Tuning an antibody against a bacterial DRTGG domain

The target, a bacterial DRTGG domain-containing protein (possibly just one domain of it): MKIKEIAELVEGEIVGAPCDDSYEVVKAFSSDLMSDVLRFSMDETVLITGLCNNQTMRTAEMADLRVVLIGRDKQPDEEMLELAEDSDITIIKSKYSIFKLSGILYDAGIKPLY

The starting antibody Fv, heavy and light variable domains: VH: QVQLQESGPGLVKPSETLSLTCTVSGGSISIRYRISGWIRQPPGKGLEWIGSIWSDRDTYYNPSLKSRVTISVDTSKNQFSLKMNSMTAADTAVYYCARRVRYFEKSGGGLRLRYNYYWGQGTLVTVSS VL: QSALTQPPSVSGAPGQRVAISCTGSSANSGDVEYVHWYQQLPRTAPKLLIYGNNRRASGVPDRFSGSQSGTSASLVITGLQPEDEADYFCQSLHAEDFALVFGTGTKVTVL

Structure prediction before any mutation:
Amino acid sequence: MKIKEIAELVEGEIVGAPCDDSYEVVKAFSSDLMSDVLRFSMDETVLITGLCNNQTMRTAEMADLRVVLIGRDKQPDEEMLELAEDSDITIIKSKYSIFKLSGILYDAGIKPLY
Amino acid sequence: QVQLQESGPGLVKPSETLSLTCTVSGGSISIRYRISGWIRQPPGKGLEWIGSIWSDRDTYYNPSLKSRVTISVDTSKNQFSLKMNSMTAADTAVYYCARRVRYFEKSGGGLRLRYNYYWGQGTLVTVSS
Amino acid sequence: QSALTQPPSVSGAPGQRVAISCTGSSANSGDVEYVHWYQQLPRTAPKLLIYGNNRRASGVPDRFSGSQSGTSASLVITGLQPEDEADYFCQSLHAEDFALVFGTGTKVTVL
Repeated sequence: MKIKEIAELVEGEIVGAPCDDSYEVVKAFSSDLMSDVLRFSMDETVLITGLCNNQTMRTAEMADLRVVLIGRDKQPDEEMLELAEDSDITIIKSKYSIFKLSGILYDAGIKPLY
Repeated sequence: QVQLQESGPGLVKPSETLSLTCTVSGGSISIRYRISGWIRQPPGKGLEWIGSIWSDRDTYYNPSLKSRVTISVDTSKNQFSLKMNSMTAADTAVYYCARRVRYFEKSGGGLRLRYNYYWGQGTLVTVSS
Repeated sequence: QSALTQPPSVSGAPGQRVAISCTGSSANSGDVEYVHWYQQLPRTAPKLLIYGNNRRASGVPDRFSGSQSGTSASLVITGLQPEDEADYFCQSLHAEDFALVFGTGTKVTVL
């Protein structure tokens, strides 16, 4: 699934780094626990989280993430957006809860990380 | 290829301040970085992280050193620096600068994001009267 | 911050498998949740082998592998070669404050 297709499904807005039209998302992982994010290989994975701060982007960069889906109507501030752009991380922000975001992507055929 | 080079004094007197600079050179236009840092190694001993600075200038320090360490960056010169106050004989070590570098590399049918940590060659700093 | 514990040395014959453990100073899993491995030849700077628990750095042979489970991380070298004789260090990152902690180091000897 392309990044733009995910954004449409979740009624989200793309911010941060420019969207990579060639990148395919196959898996998703939902967590507000950043240590869990670092434990797993995030290849072809979107992180779904309610955390919206600079530490979220630093963790995502360390985990080699390309796409982060931030729920609960959280707005990244200017510093967070700069970190995302510099790390080549695309952010999709959505008003939906983490459970609803996970359900939408699961129903659309995105697989769980585990 | 990205290269890092430490510069500064090799000898520091007790109680004085160490000042080191790391100059970053080389690499392609597609190379990016987020994290720069300093690590030290006493002769014949293991490695000790001193601190790191992110490209947004936020800094993280080893708690045991935090009270006397400052890391800064000069983006116009592609340099970052270490200042360490109140040097003692226990601070005698090889000091390394390091940088996490990200780049896109052609692999298979597309571009892949790759990482490396590039280290300087190290500079011995001796604290002696 | 306490160093991560590694065995002081391990040895193996050429072609053999060696494993190096890296454990935290406490039972908390956070000590070893994001681990890098470095090779250091004599009088040289460390070289990254493995980052993020199990990802090989560019140019690292596939006989080097990393893993993390519970309170420990492991570096495995299969098909041991004479050039693998070096010091090996693990390094963890604490996700809460991005603090870095190095392991005590392991000398690998090729018999």

The site spans helices and loops. Target M62 and L38 offer hydrophobic surface, R58 a positive charge, and D43, E61, D64 and D88 negative ones. Numbering runs sequentially along each chain, and binder residues are marked heavy or light. All structures and binding verdicts here are computed, and none is measured. Each step is compared with the parent, the best design so far.

1. Q: What do heavy I31R and R32K do in CDR-H1? A: The pair is predicted to be neutral and is not kept. Heavy R32 packs against target D88 and forms a salt bridge with it, whereas lysine rests against D86. Position 31 makes no stable contact either way. New packing on target D20 and Y23 may offset the lost bridge.

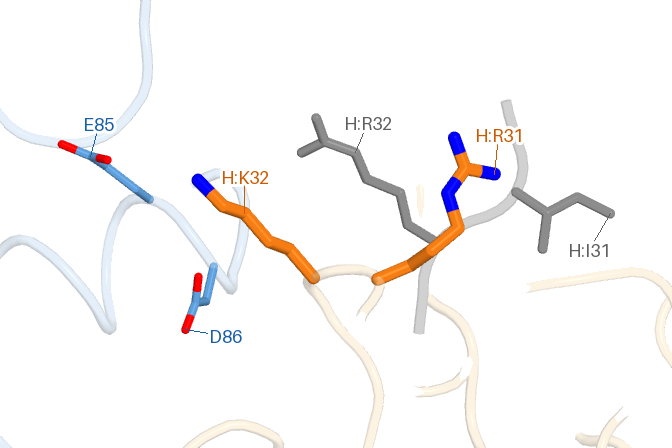
Heavy I31R and R32K near target E85 and D86, with the old binder laid onto the new pose, old side chains gray, new ones orange and target residues blue. In every panel, a dashed line is a polar contact in that particular model; the discussion ignores those that don't recur across predictions.

2. Q: What about heavy Y115S with light A95V? A: Together they are predicted to boost binding, and both enter the parent. Serine keeps the hydrogen bond to target D64 but gives up tyrosine's packing there and its bond to the E61 backbone. Valine loses a backbone bond to target Q55 and extends its packing from S35 to M34 and L38, a natural fit for a greasier side chain. Heavy R102 and R112 also gain salt bridges. Neither mutation can be credited alone.

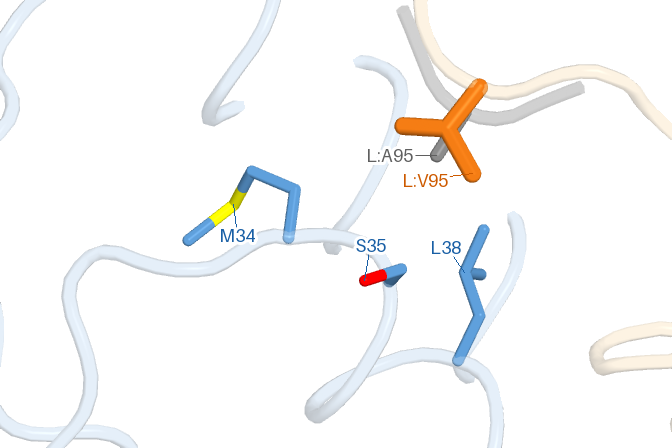
Light A95V beside target M34, S35 and L38.

3. Q: How does heavy L113H fare in CDR-H3? A: It ranks lower, so leucine stays. Histidine retains the packing on target D64 and R66, reaches D88, and hydrogen-bonds to D88 and the L65 backbone. Meanwhile heavy R102 loses its salt bridges to target E61 and D64, which may outweigh those gains.

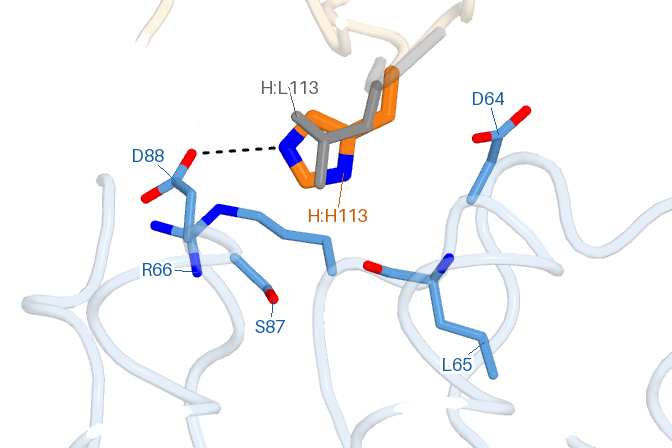
Heavy L113H among target D64, L65, R66, S87 and D88.

4. Q: And light Y34N in CDR-L1? A: This is predicted to be beneficial and is carried forward. Like tyrosine, asparagine packs on target L38 and hydrogen-bonds to the M62 backbone. It gives up packing on M62 but adds a backbone-to-backbone bond with L38, which light L93 now touches too. The smaller residue may let the loop settle closer, despite some lost polar contacts with target D43 and D64.

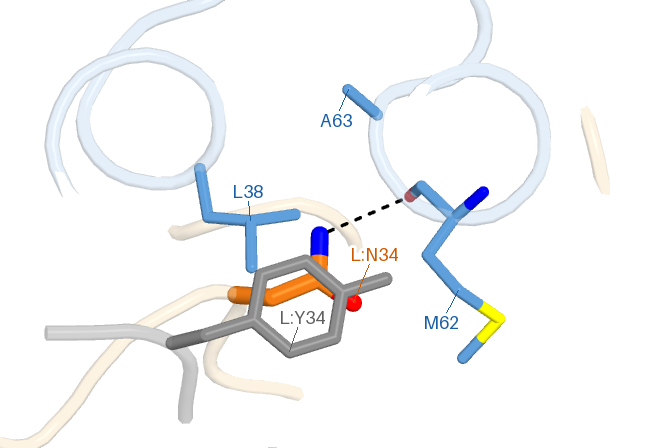
Light Y34N with target L38, M62 and A63.

5. Q: What happens with light F98I in CDR-L3? A: It is predicted to diminish binding sharply and is dropped. Phenylalanine lies against target Q55 and R58, while isoleucine reaches only R58. Light V95 also loses target M34. A flat ring probably covers this stretch of helix better than a branched chain.

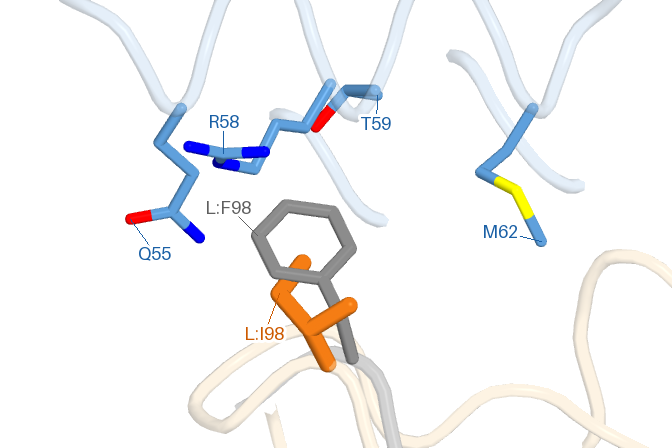
Light F98I with target Q55, R58, T59 and M62.

6. Q: How do heavy I35L and light L100W perform? A: The pair ranks below the parent, which stands. Heavy position 35 goes from grazing target E61 and M62 to grazing only M62, and light position 100 loses its faint touch on M62. Heavy W54 loses its packing on target E61, and heavy Y60 its hydrogen bond to R58. Reshaping these marginal positions may disturb their neighbors.

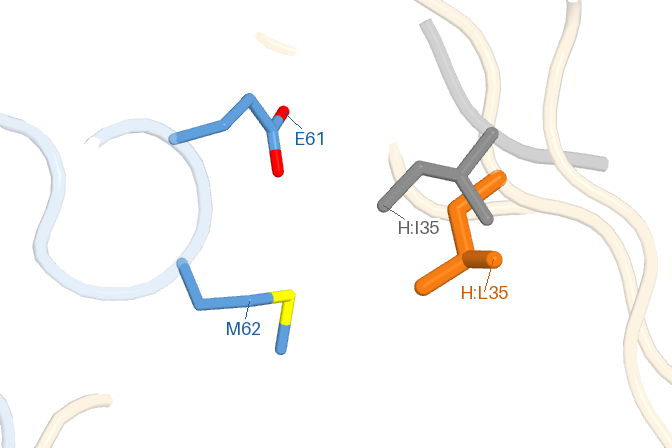
Heavy I35L near target E61 and M62.

7. Q: What follows from heavy R32S and R34S? A: They are predicted to be strongly deleterious and are discarded. In the parent, heavy R32 packs on target D86, while heavy R34 lies against E61 and S87 and forms salt bridges with E61 and D88. The mutant has no reliable modelled placement to inspect. Short, uncharged serines plausibly serve this acidic patch poorly.

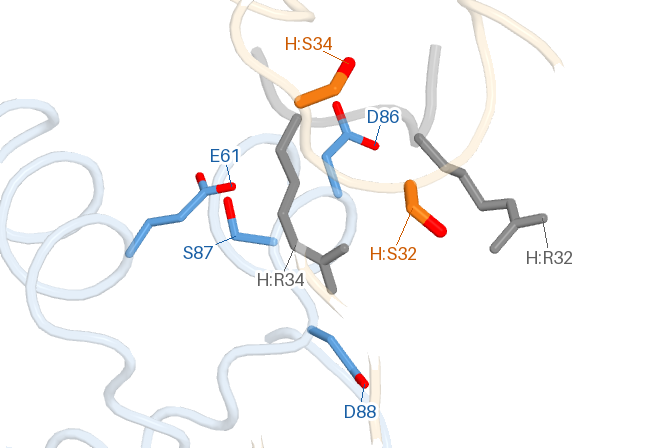
Heavy R32S and R34S with target E61, D86, S87 and D88.

8. Q: Where do light N34W and F98Y lead? A: The design ranks far lower, leaving the parent unchanged. The original residues contact target L38 and M62, and Q55 and R58, respectively, but the new complex is too uncertain to read. Tryptophan may crowd a spot where asparagine outranks tyrosine, though the added hydroxyl at light 98 could also be responsible.

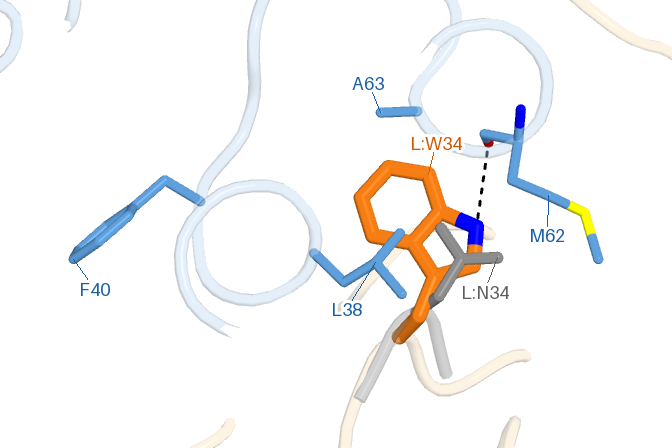
Light N34W with target L38, F40, M62 and A63.

9. Q: What does heavy G110R do in CDR-H3? A: It is predicted to boost binding and joins the parent. Glycine makes no lasting contact, whereas arginine forms a salt bridge with target E44. Its length and positive charge likely let the loop make more of this acidic edge.

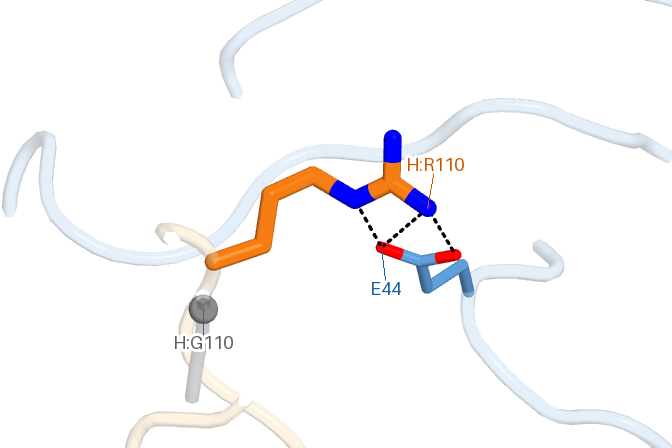
Heavy G110R with target E44.

10. Q: How about heavy R34F with light N53S? A: This combination is predicted to be deleterious and is set aside. Phenylalanine loses arginine's packing on target E61 and S87. Serine only brushes target R39, where asparagine hydrogen-bonds to the backbones of L38 and R39. Either loss could explain the result.

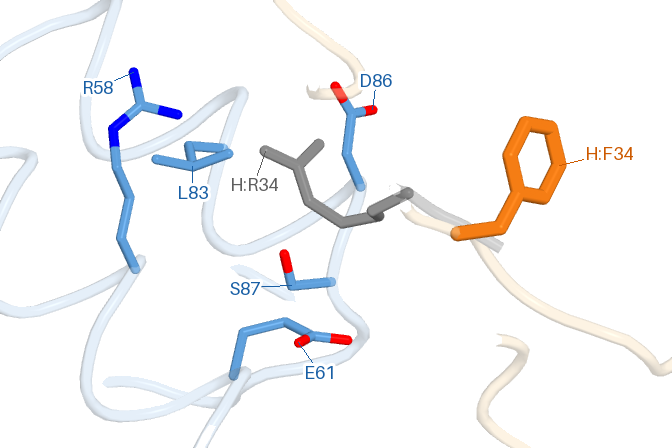
Heavy R34F with target R58, E61, L83, D86 and S87.

11. Q: What comes of heavy I31R with heavy W54F? A: The pair ranks lower and is not adopted. Unlike isoleucine, heavy R31 forms a salt bridge with target D88. But tryptophan spans target R58, E61 and M62, and phenylalanine covers only R58. Heavy Y60 also loses its packing on R58, and heavy R102 its bridge to E61. The smaller ring is the likelier cause, though it is not tested alone.

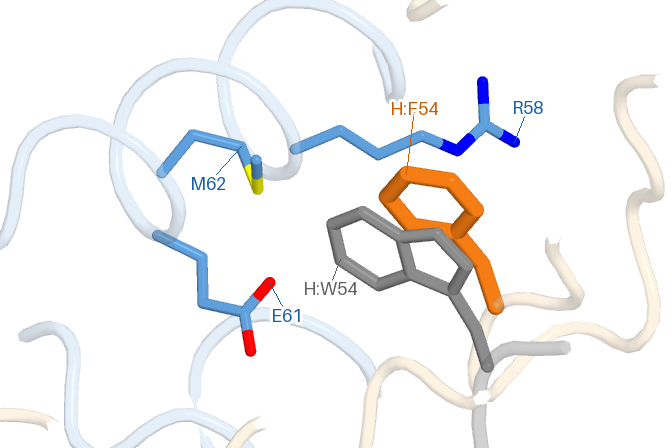
Heavy W54F with target R58, E61 and M62.

12. Q: What is the effect of light F98L? A: Leucine is predicted to diminish binding, so phenylalanine remains. Like isoleucine, it keeps target R58 and loses Q55, again suggesting that hydrophobicity alone cannot replace the ring. The contacts here do not fully explain why isoleucine fares worse.

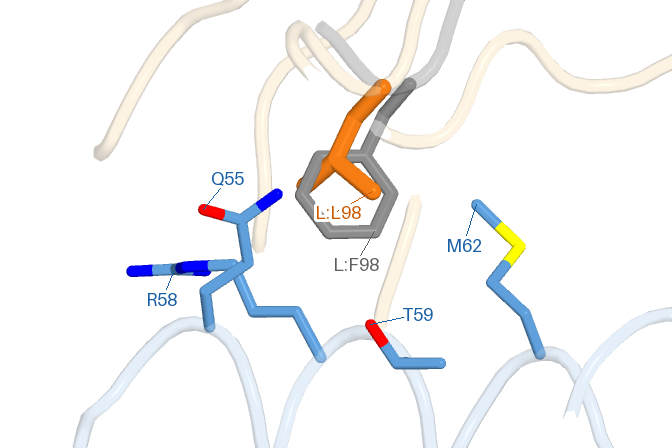
Light F98L with target Q55, R58, T59 and M62.

13. Q: How do heavy R112K and light V32I compare with the parent? A: They rank about level with it and are not kept. Arginine forms salt bridges with target D43 and E44 and packs on E44, while lysine retains just the E44 bridge. Light position 32 has no stable contact in either form. A positive charge near E44 may suffice.

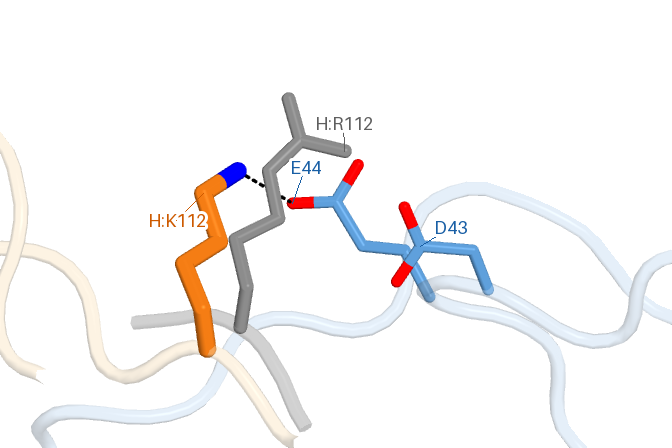
Heavy R112K with target D43 and E44.

14. Q: What does heavy Y33G change? A: It is predicted to be neutral, and the parent stands. Tyrosine has no consistent contact, while glycine makes a backbone-to-backbone hydrogen bond with target D86. Elsewhere gains and losses seem to cancel: heavy R114 gains a salt bridge to target D43, for instance, as heavy R102 loses its bridge to E61.

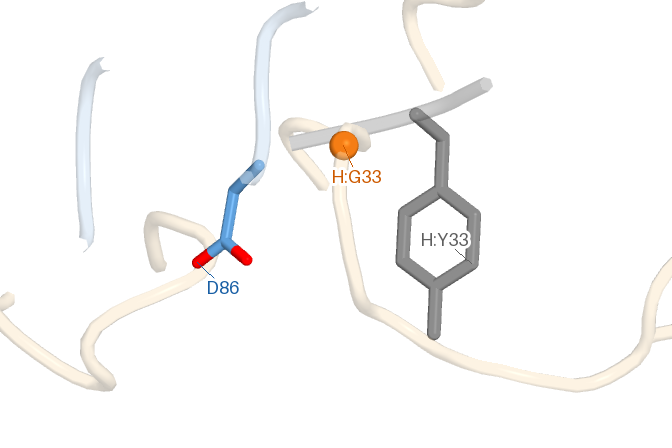
Heavy Y33G near target D86, with the old binder laid onto the new pose.

The best design comes from step 9 and carries heavy G110R and Y115S with light Y34N and A95V. It ranks far above the start, and its predicted interface is moderately confident.

Its sequence: VH: QVQLQESGPGLVKPSETLSLTCTVSGGSISIRYRISGWIRQPPGKGLEWIGSIWSDRDTYYNPSLKSRVTISVDTSKNQFSLKMNSMTAADTAVYYCARRVRYFEKSGGRLRLRSNYYWGQGTLVTVSS VL: QSALTQPPSVSGAPGQRVAISCTGSSANSGDVENVHWYQQLPRTAPKLLIYGNNRRASGVPDRFSGSQSGTSASLVITGLQPEDEADYFCQSLHVEDFALVFGTGTKVTVL

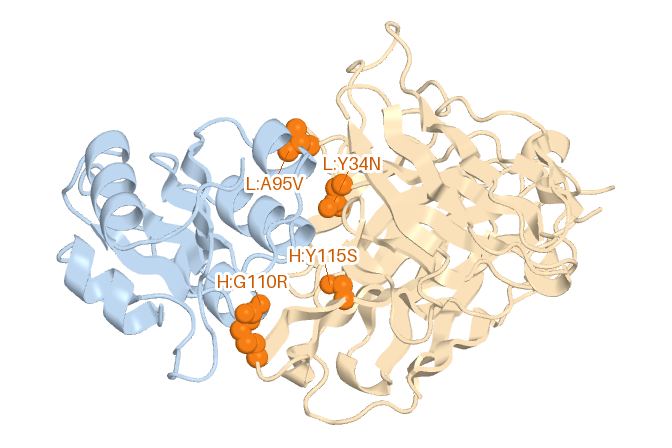
The whole final complex, with the target pale blue, the binder pale orange and side chains that differ from the start as orange spheres.

So what does this target want? The predictions favor broad aromatic rings against the helix bearing target Q55, R58, E61 and M62, namely heavy W54 and light F98, while heavy D56 and D58 pair with R58's charge. Around target L38, they favor a compact, polar light N34, and the best design adds light V95 for packing and retains light N53 for backbone hydrogen bonds.

On the acidic side, they favor long, positive side chains: heavy 110 and 112 toward target E44, and heavy R32, R34, R100 and R102 around E61, D64 and D88. They argue against aliphatic replacements at light 98, histidine at heavy 113 and stripping the CDR-H1 arginines. On the weaker evidence of paired mutations, they also discourage tryptophan at light 34 and a smaller ring at heavy 54.